# Substitutions in a minibinder against an archaeal general stress protein

The target was the general stress protein FMN-binding split barrel domain-containing protein from Candidatus Bathyarchaeota archaeon.

Target sequence: MNEIPGLEESFKNHNVIYLITFDKDGESHSRPMTNYNKNPYGLLWFPTFRNTQKVKDIEENPKVRILFPSGDSDFFFEIEGTASFASRTEVQQKWEWWYLFWHPNQHDKFWIDRSSDHPDRIIINVEPEEARLIHRDRIDYVDKPYRTVRVREALERRK

Starting binder sequence: GGIEFDYDQFDEIQAFISQFWKLLINNELKNKEEREEAIKELEKLIEEVERMMKNASEEQKKFLKFLLEKLKEMLEEVKKMLSQ

Structure prediction before any mutation:
Amino acid sequence: MNEIPGLEESFKNHNVIYLITFDKDGESHSRPMTNYNKNPYGLLWFPTFRNTQKVKDIEENPKVRILFPSGDSDFFFEIEGTASFASRTEVQQKWEWWYLFWHPNQHDKFWIDRSSDHPDRIIINVEPEEARLIHRDRIDYVDKPYRTVRVREALERRK
Amino acid sequence: GGIEFDYDQFDEIQAFISQFWKLLINNELKNKEEREEAIKELEKLIEEVERMMKNASEEQKKFLKFLLEKLKEMLEEVKKMLSQ
């Protein structure tokens, strides 16, 4: 993936990014995702569930885009990439890590079978291929507002 | 009716928790307005999770209880900040 000044710093400083997927008819769907990744040039990973719009879209069309702020309220960084689904072993390992990351003091209290008994757990991998700086007025593929709660970053998007 | 468990909504709430948790541990809710706005959003999400519980299987309820507990912890933390 090509380099752009400030992209890596912005990517690792934003713990929420927007994942844009496209259905078989070319309609775009967007949602915020937790960004556990630090390196935007390596293989990215996003834990989610199988029965979601993003997974349905990726199964039909593996092209995705990732959108996050550039530091200028008028511009965003956009990463274009190809999505795939992680192996069963990676799902087991990463979902266990995810649970402990969020609740280190509750490991013994919350028993969720992490891999074998919950088939709905999935991980999206994204190979980043191209990056660009895009003006907010040129973002035309986000066709419905997500009902996510956004404290500071969402207020910037309303400006 | 036949309302299916909304895994997309689950992911949205998880993303909010991630963003908000970072704001709390980094002490980034800097003024009364931001704290009041955060309380309103946390209360709204708690209500959404409670509604999701009504149509959830027992296994799905385990995931929802996880979110609900975290949202309530964050709500109480912001309320303490506002009262100081």

Nothing here was measured; every structure and every outcome is a computational prediction.

## Glu34Val

Glu34, in the binder's second helix, formed a salt bridge with target Arg152. Applied to the starting design, the first parent, Glu34Val was predicted to be roughly binding-neutral and was not kept. Valine rested against target Ala154 and Leu155, the binder shifted, and its Asp8 lost a salt bridge to target Lys54. New nonpolar packing may have offset the lost charge pairs.

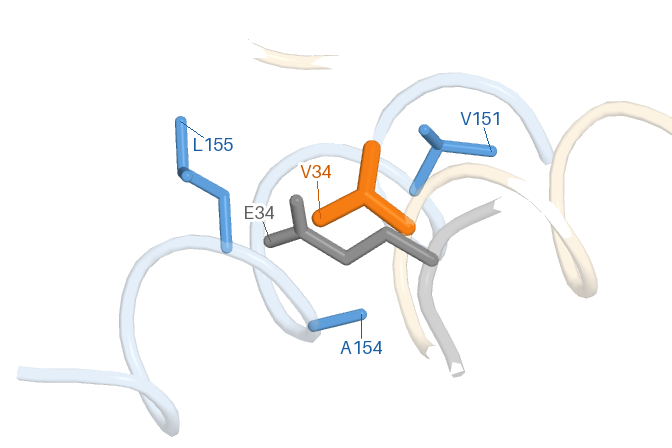
Glu34Val near target Ala154 and Leu155, with the old binder overlaid on the new pose, the old side chain gray, the new one orange and target residues blue. The close-ups each come from a single predicted structure, whose polar contacts are dashed; the text counts only contacts that most of the models share.

## Glu12Asp and Gln19Glu

In the binder's first helix, Glu12 lay against target Pro32 and Tyr146, while Gln19 only grazed target Asn15, Val16, Val149 and Arg150. Set against the parent, this candidate was a weaker predicted binder. Asp12 paired with target Arg147, and Glu19 met target Val16 and Thr148. Lost packing at position 12 or a charge beside nonpolar Val16 could have been responsible.

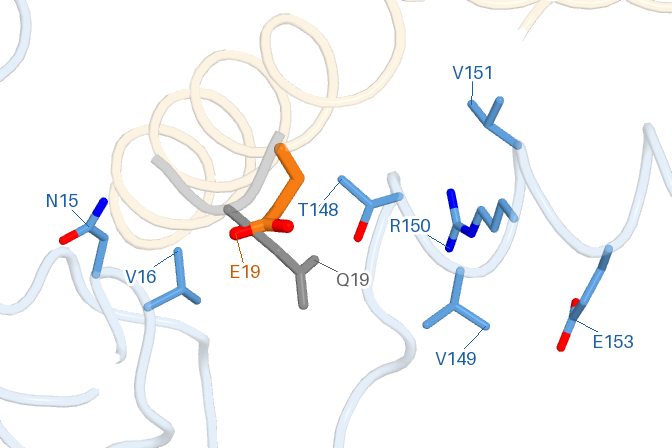
Gln19Glu beside target Asn15, Val16 and Thr148.

## Ser18Phe and Glu34Ser

Binder Ser18 hydrogen-bonded to target Thr34 and, through its backbone, Asn15, and also touched target Trp102; binder Glu34 paired with target Arg152. The candidate was expected to associate less readily than the parent. It could not be placed reliably on the target. Since other replacements of Glu34 were tolerated, crowding by the ring at position 18 seemed the likelier cause.

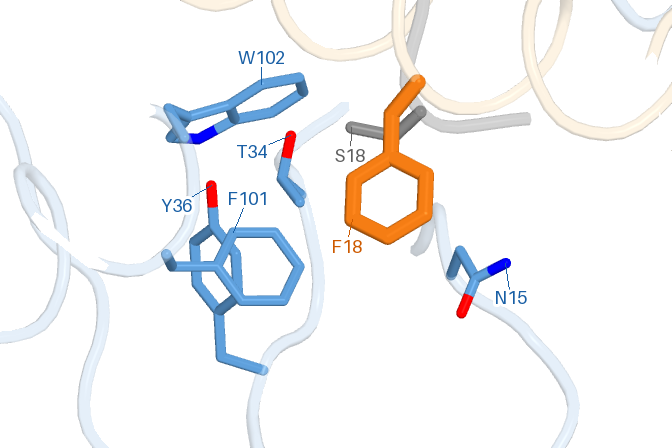
Ser18Phe with target Asn15, Thr34 and Trp102.

## Ser18Leu and Phe63Trp

This candidate replaced binder Ser18, the partner of target Thr34, and third-helix Phe63, which sat against target Phe49, Ile112 and His118. In the prediction it was about as good a binder as the parent, which was retained. In a shifted pose, Leu18 touched target Thr34, Phe101 and Trp102, and Trp63 met target Trp111 and His118. Hydrophobic contact may have compensated for the serine's hydrogen bonds.

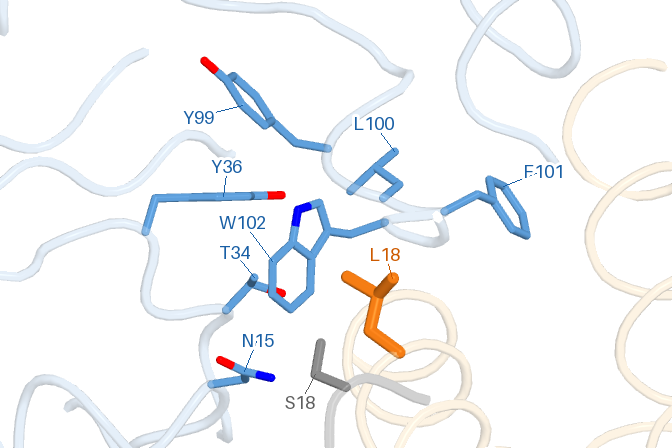
Ser18Leu among target Thr34, Phe101 and Trp102.

## Glu34Asp

Glu34Asp shortened the binder side chain that reached target Arg152 while preserving its charge. With it in place, the binder was modelled to hold the target much as before, and the parent stayed. Asp34 had no persistent target contact, suggesting that the original salt bridge contributed little, as is common for charge pairs exposed to water.

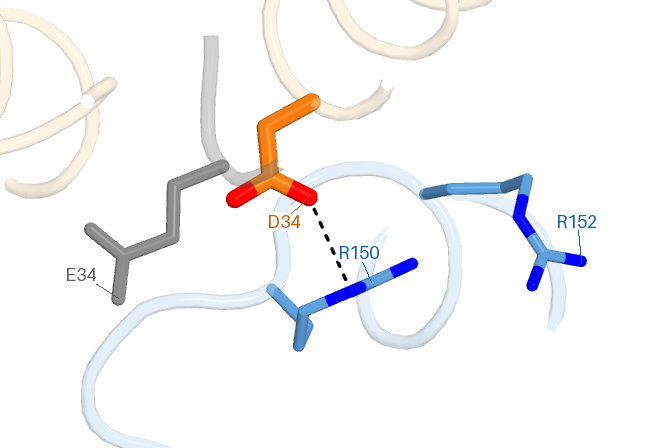
Glu34Asp with target Arg150 and Arg152.

## Tyr7Asn and Gln14Tyr

Binder Tyr7 leaned on target Phe49 and hydrogen-bonded to target Asp120; further along the first helix, Gln14 touched target Trp98. Together the substitutions were predicted to disfavor binding. Tyr14 reached target Trp98 and Trp102, but Asn7 merely brushed target Gln53, and binder Asp8 traded target Thr52 and Gln53 for Arg31. Removing the ring at position 7 may have unseated this end of the helix.

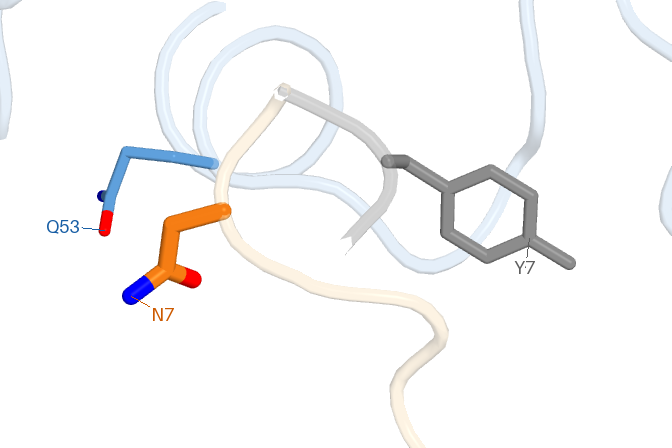
Tyr7Asn near target Gln53, with the old binder superposed on the new pose.

## Asp11Asn and Phe16Tyr

Binder Asp11 made a hydrogen bond to target Thr48 and a salt bridge to target Lys54, while binder Phe16 covered target Val149 and Val151. Compared with the parent, the candidate was computed to be a far weaker binder. No dependable pose emerged. Neutralizing the partner of Lys54 was a plausible cause, though a hydroxyl brought toward the valines could also have mattered.

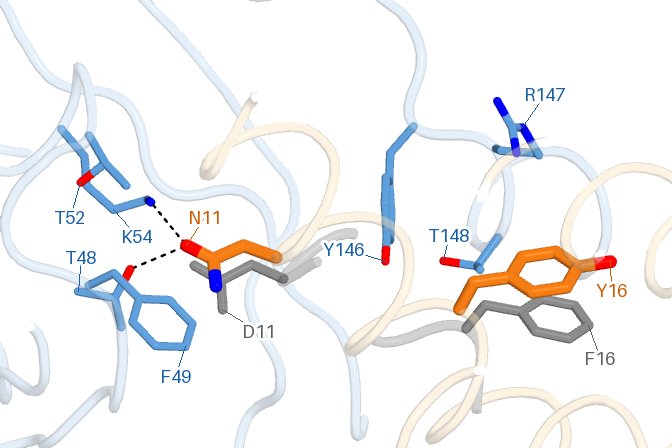
Asp11Asn and Phe16Tyr with target Thr48, Lys54, Arg147 and Thr148.

## Asp8Ser and Phe20Tyr

Binder Asp8 engaged target Thr52, the backbone of Gln53 and the charge of Lys54; binder Phe20 lay on target Val151. This candidate was predicted to associate far less readily than the parent. Its placement was too uncertain to assign contacts. Losing an acid near target Lys54 again offered an explanation, but the effect of Phe20Tyr could not be separated.

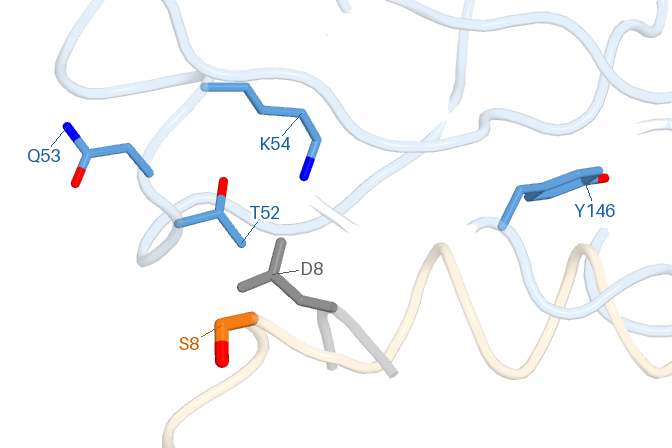
Asp8Ser beside target Thr52, Gln53 and Lys54.

## Tyr7Ile and Asp8Arg

These neighbors in the binder held different target patches: Tyr7 contacted Phe49 and Asp120, and Asp8 contacted Thr52, Gln53 and Lys54. The candidate was modelled as a far worse binder than the parent. It gave no trustworthy pose. Arginine may have repelled target Lys54, and isoleucine could not supply tyrosine's hydrogen bond.

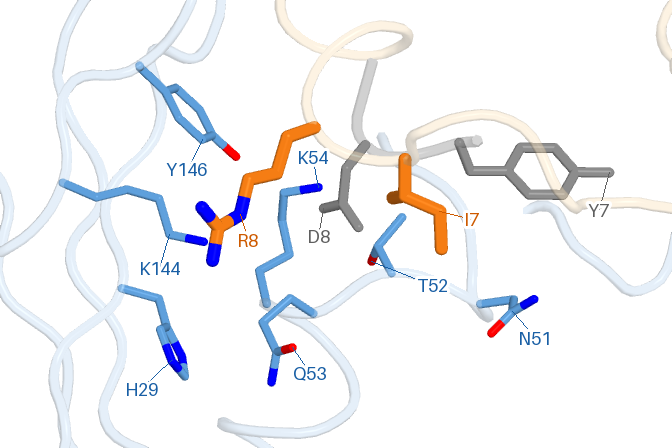
Tyr7Ile and Asp8Arg overlaid on the parent's pose, near target Thr52, Gln53 and Lys54.

## Glu12Ala and Ser18His

Binder Glu12 rested on target Pro32 and Tyr146, and binder Ser18 fitted against target Thr34 and Trp102. With both substituted, the binder was expected to hold the target far more loosely. The bound arrangement was unresolved. Alanine presumably gave up packing, while histidine, like phenylalanine, may have been too rigid for a site that had accommodated leucine.

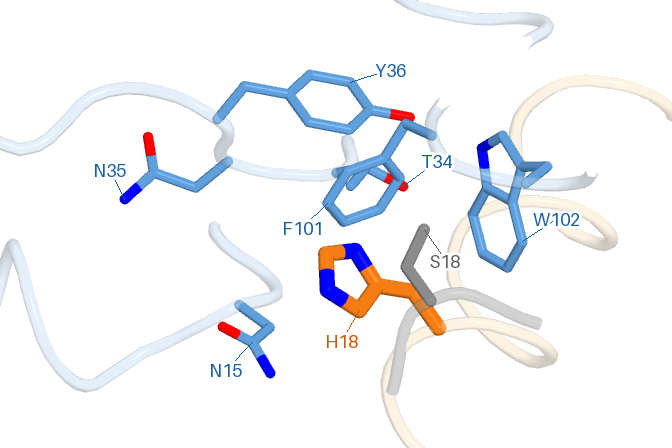
Ser18His with target Thr34, Tyr36 and Trp102.

## Tyr7Gln and Phe66Leu

Binder Tyr7 contacted target Phe49 and Asp120, and third-helix Phe66 nestled among target Trp98, Tyr99, Trp102 and His103. Applied to the parent, the pair disfavored predicted binding. Gln7 touched target Thr52 instead, Leu66 kept only target Tyr99, and binder Ser18 and Trp21 lost their packing against target Trp102. Reduced contact with the target's aromatic residues probably hurt, though neither substitution was tested alone.

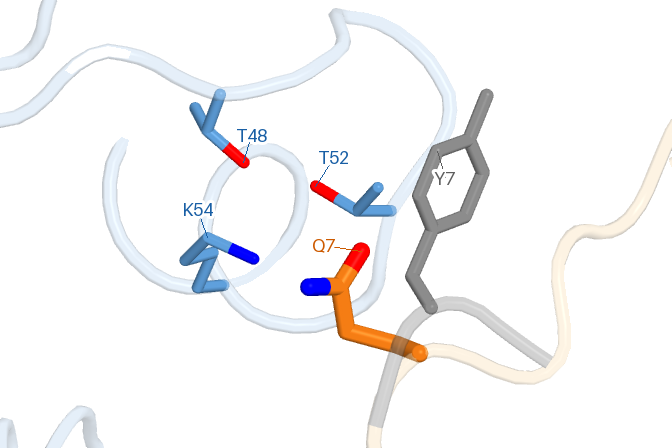
Tyr7Gln near target Thr48, Thr52 and Lys54, with the old binder aligned to the new pose.

## Gln19Phe

Binder Gln19 made only glancing contact with target Asn15, Val16, Val149 and Arg150. Set against the parent, the Gln19Phe candidate was a stronger predicted binder, and it became the new parent. The ring packed against target Val16, Thr148, Val151 and Arg152, and binder Leu23 gained target Leu155, although binder Ala15 and Trp21 lost some packing. Phenylalanine probably filled a partly hydrophobic space that glutamine had left underused.

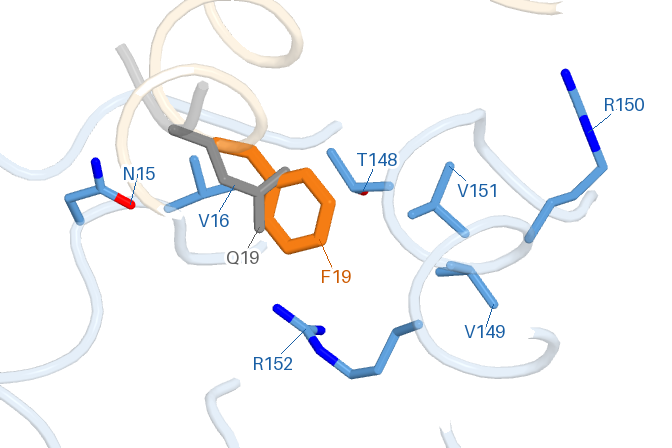
Gln19Phe among target Val16, Thr148, Val151 and Arg152.

## Lys22Gln and Phe63Tyr

Binder Lys22 hydrogen-bonded to the backbone of target Asn13 and touched Asn15; in this parent, binder Phe63 contacted only target Phe49. The candidate was predicted to associate more readily, and both substitutions were carried forward. Gln22 bonded to the backbones of both asparagines, while Tyr63 lay against target Phe49 and Ile112 and hydrogen-bonded to target Arg121. Either change may have outweighed the loss of binder Ser18's backbone bond to target Asn15.

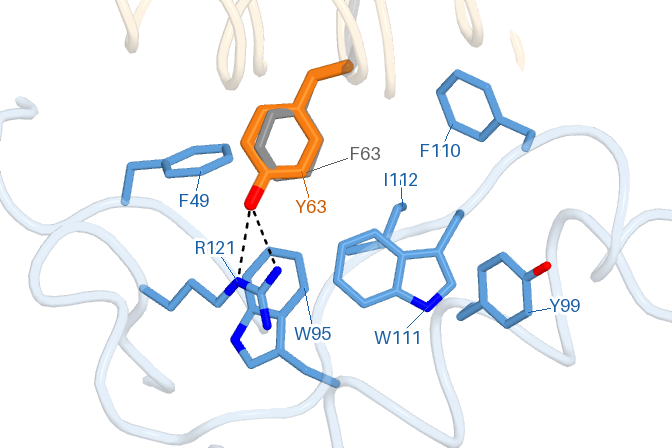
Phe63Tyr with target Phe49, Ile112 and Arg121.

## Gln22Val and Phe66Met

Binder Gln22 bridged the backbones of target Asn13 and Asn15, and binder Phe66 now touched target Trp98, Trp102, His103 and Phe110. The candidate was computed to be a worse binder than the parent. Val22 still touched Asn15 but made neither hydrogen bond, and Met66 exchanged target Trp102 for Tyr99. The missing bonds were a likely cost, although methionine may have contributed.

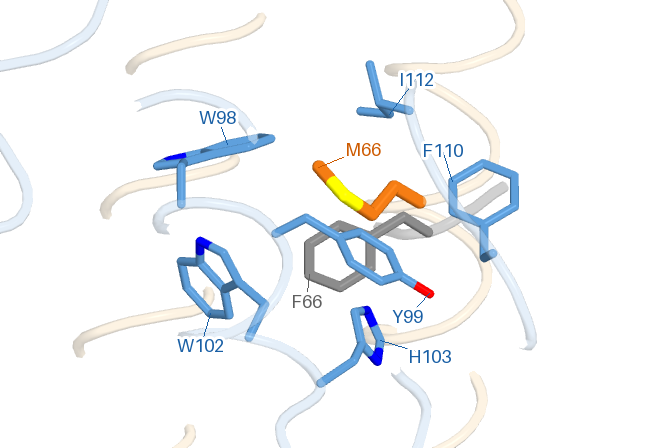
Phe66Met among target Trp98, Tyr99, His103 and Phe110.

## Phe10Tyr and Glu12Leu

Binder Phe10 sat against target Phe49, and binder Glu12 against target Tyr146. With both replaced, the binder was predicted to bind more loosely. Tyr10 kept its contact and Leu12 added target Pro32, so local packing did not explain the result. Binder Lys44 came close to target Arg150, which may have introduced repulsion.

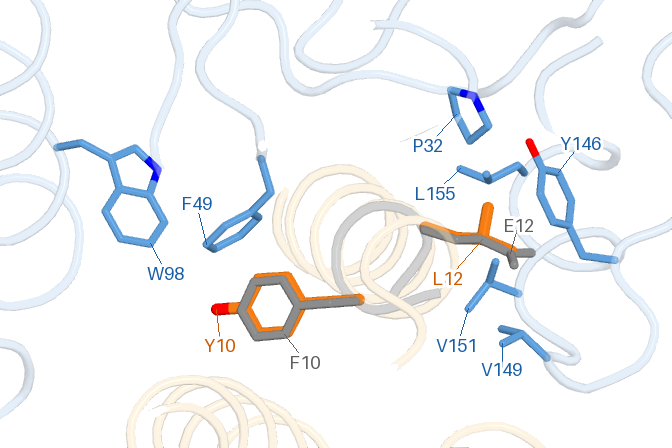
Glu12Leu and Phe10Tyr with target Pro32, Phe49 and Tyr146.

## Asp11Glu and Phe66Val

Binder Asp11 linked target Thr48 and Lys54, while binder Phe66 contacted target Trp98, Trp102, His103 and Phe110. The substitutions were predicted to favor binding, and this candidate became the parent. Glu11 preserved the hydrogen bond and salt bridge and added packing against target Thr48 and Phe49. Val66 touched target Trp98 and Tyr99, and binder Glu69 picked up target Phe110. The longer acid may have fitted more snugly, but the gain could be assigned only to the pair.

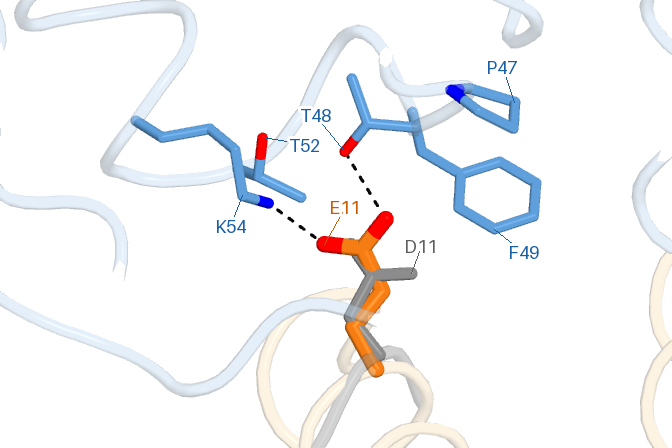
Asp11Glu beside target Thr48, Phe49 and Lys54.

## Glu12Ile

Glu12Ile removed the charge from the binder residue lying against target Tyr146. Relative to the parent, the candidate was modelled as a weaker binder. Ile12 touched target Pro32 and Tyr146, but binder Phe19 lost target Val16 and Thr148 while gaining Ala154, and binder Glu41 stopped packing against target Arg147. Glutamate's length and charge together may have helped seat the helix, since every candidate that replaced it fared worse.

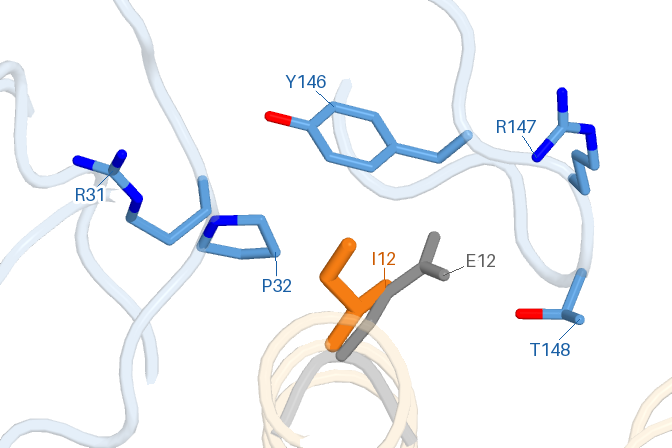
Glu12Ile near target Pro32, Tyr146 and Arg147.

## The final design

The best design carried Asp11Glu, Gln19Phe, Lys22Gln, Phe63Tyr and Phe66Val. It was predicted to be a far better binder than the starting design, and its interface was modelled with confidence.

Final binder sequence: GGIEFDYDQFEEIQAFISFFWQLLINNELKNKEEREEAIKELEKLIEEVERMMKNASEEQKKYLKVLLEKLKEMLEEVKKMLSQ

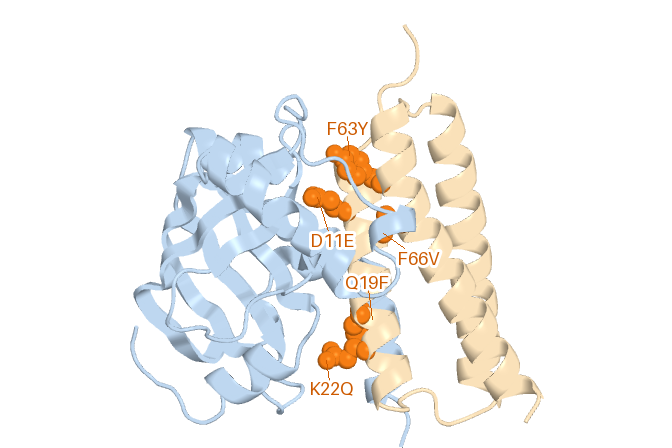
The whole final complex, with the target pale blue, the binder pale orange and the side chains that differ from the start as orange spheres.

## What the target wants from a binder

The predictions favored a first helix that presented acids to the target's Thr48 to Lys54 region, with aspartate at binder position 8 and glutamate at 11, while binder Tyr7 and Phe10 covered target Phe49. Further along the helix, they favored glutamate at 12, a small hydrogen-bonding serine at 18, and glutamine at 22 to meet the target backbone. Phenylalanine at 19, against target Val16 and Val151, was the only gain traced to a single substitution.

On the binder's third helix, the favored design used tyrosine at 63 to combine aromatic packing with a hydrogen bond to target Arg121. Position 66 stayed hydrophobic throughout, and valine sufficed there alongside Glu11. Second-helix position 34 tolerated both valine and aspartate.

The predictions argued against removing the acids at binder positions 8 and 11, replacing Tyr7, putting a ring at 18 or giving up the hydrogen bonds at 22, although all of that evidence came from paired substitutions. They also disfavored replacing binder Glu12, even with a hydrophobic side chain that added local contact.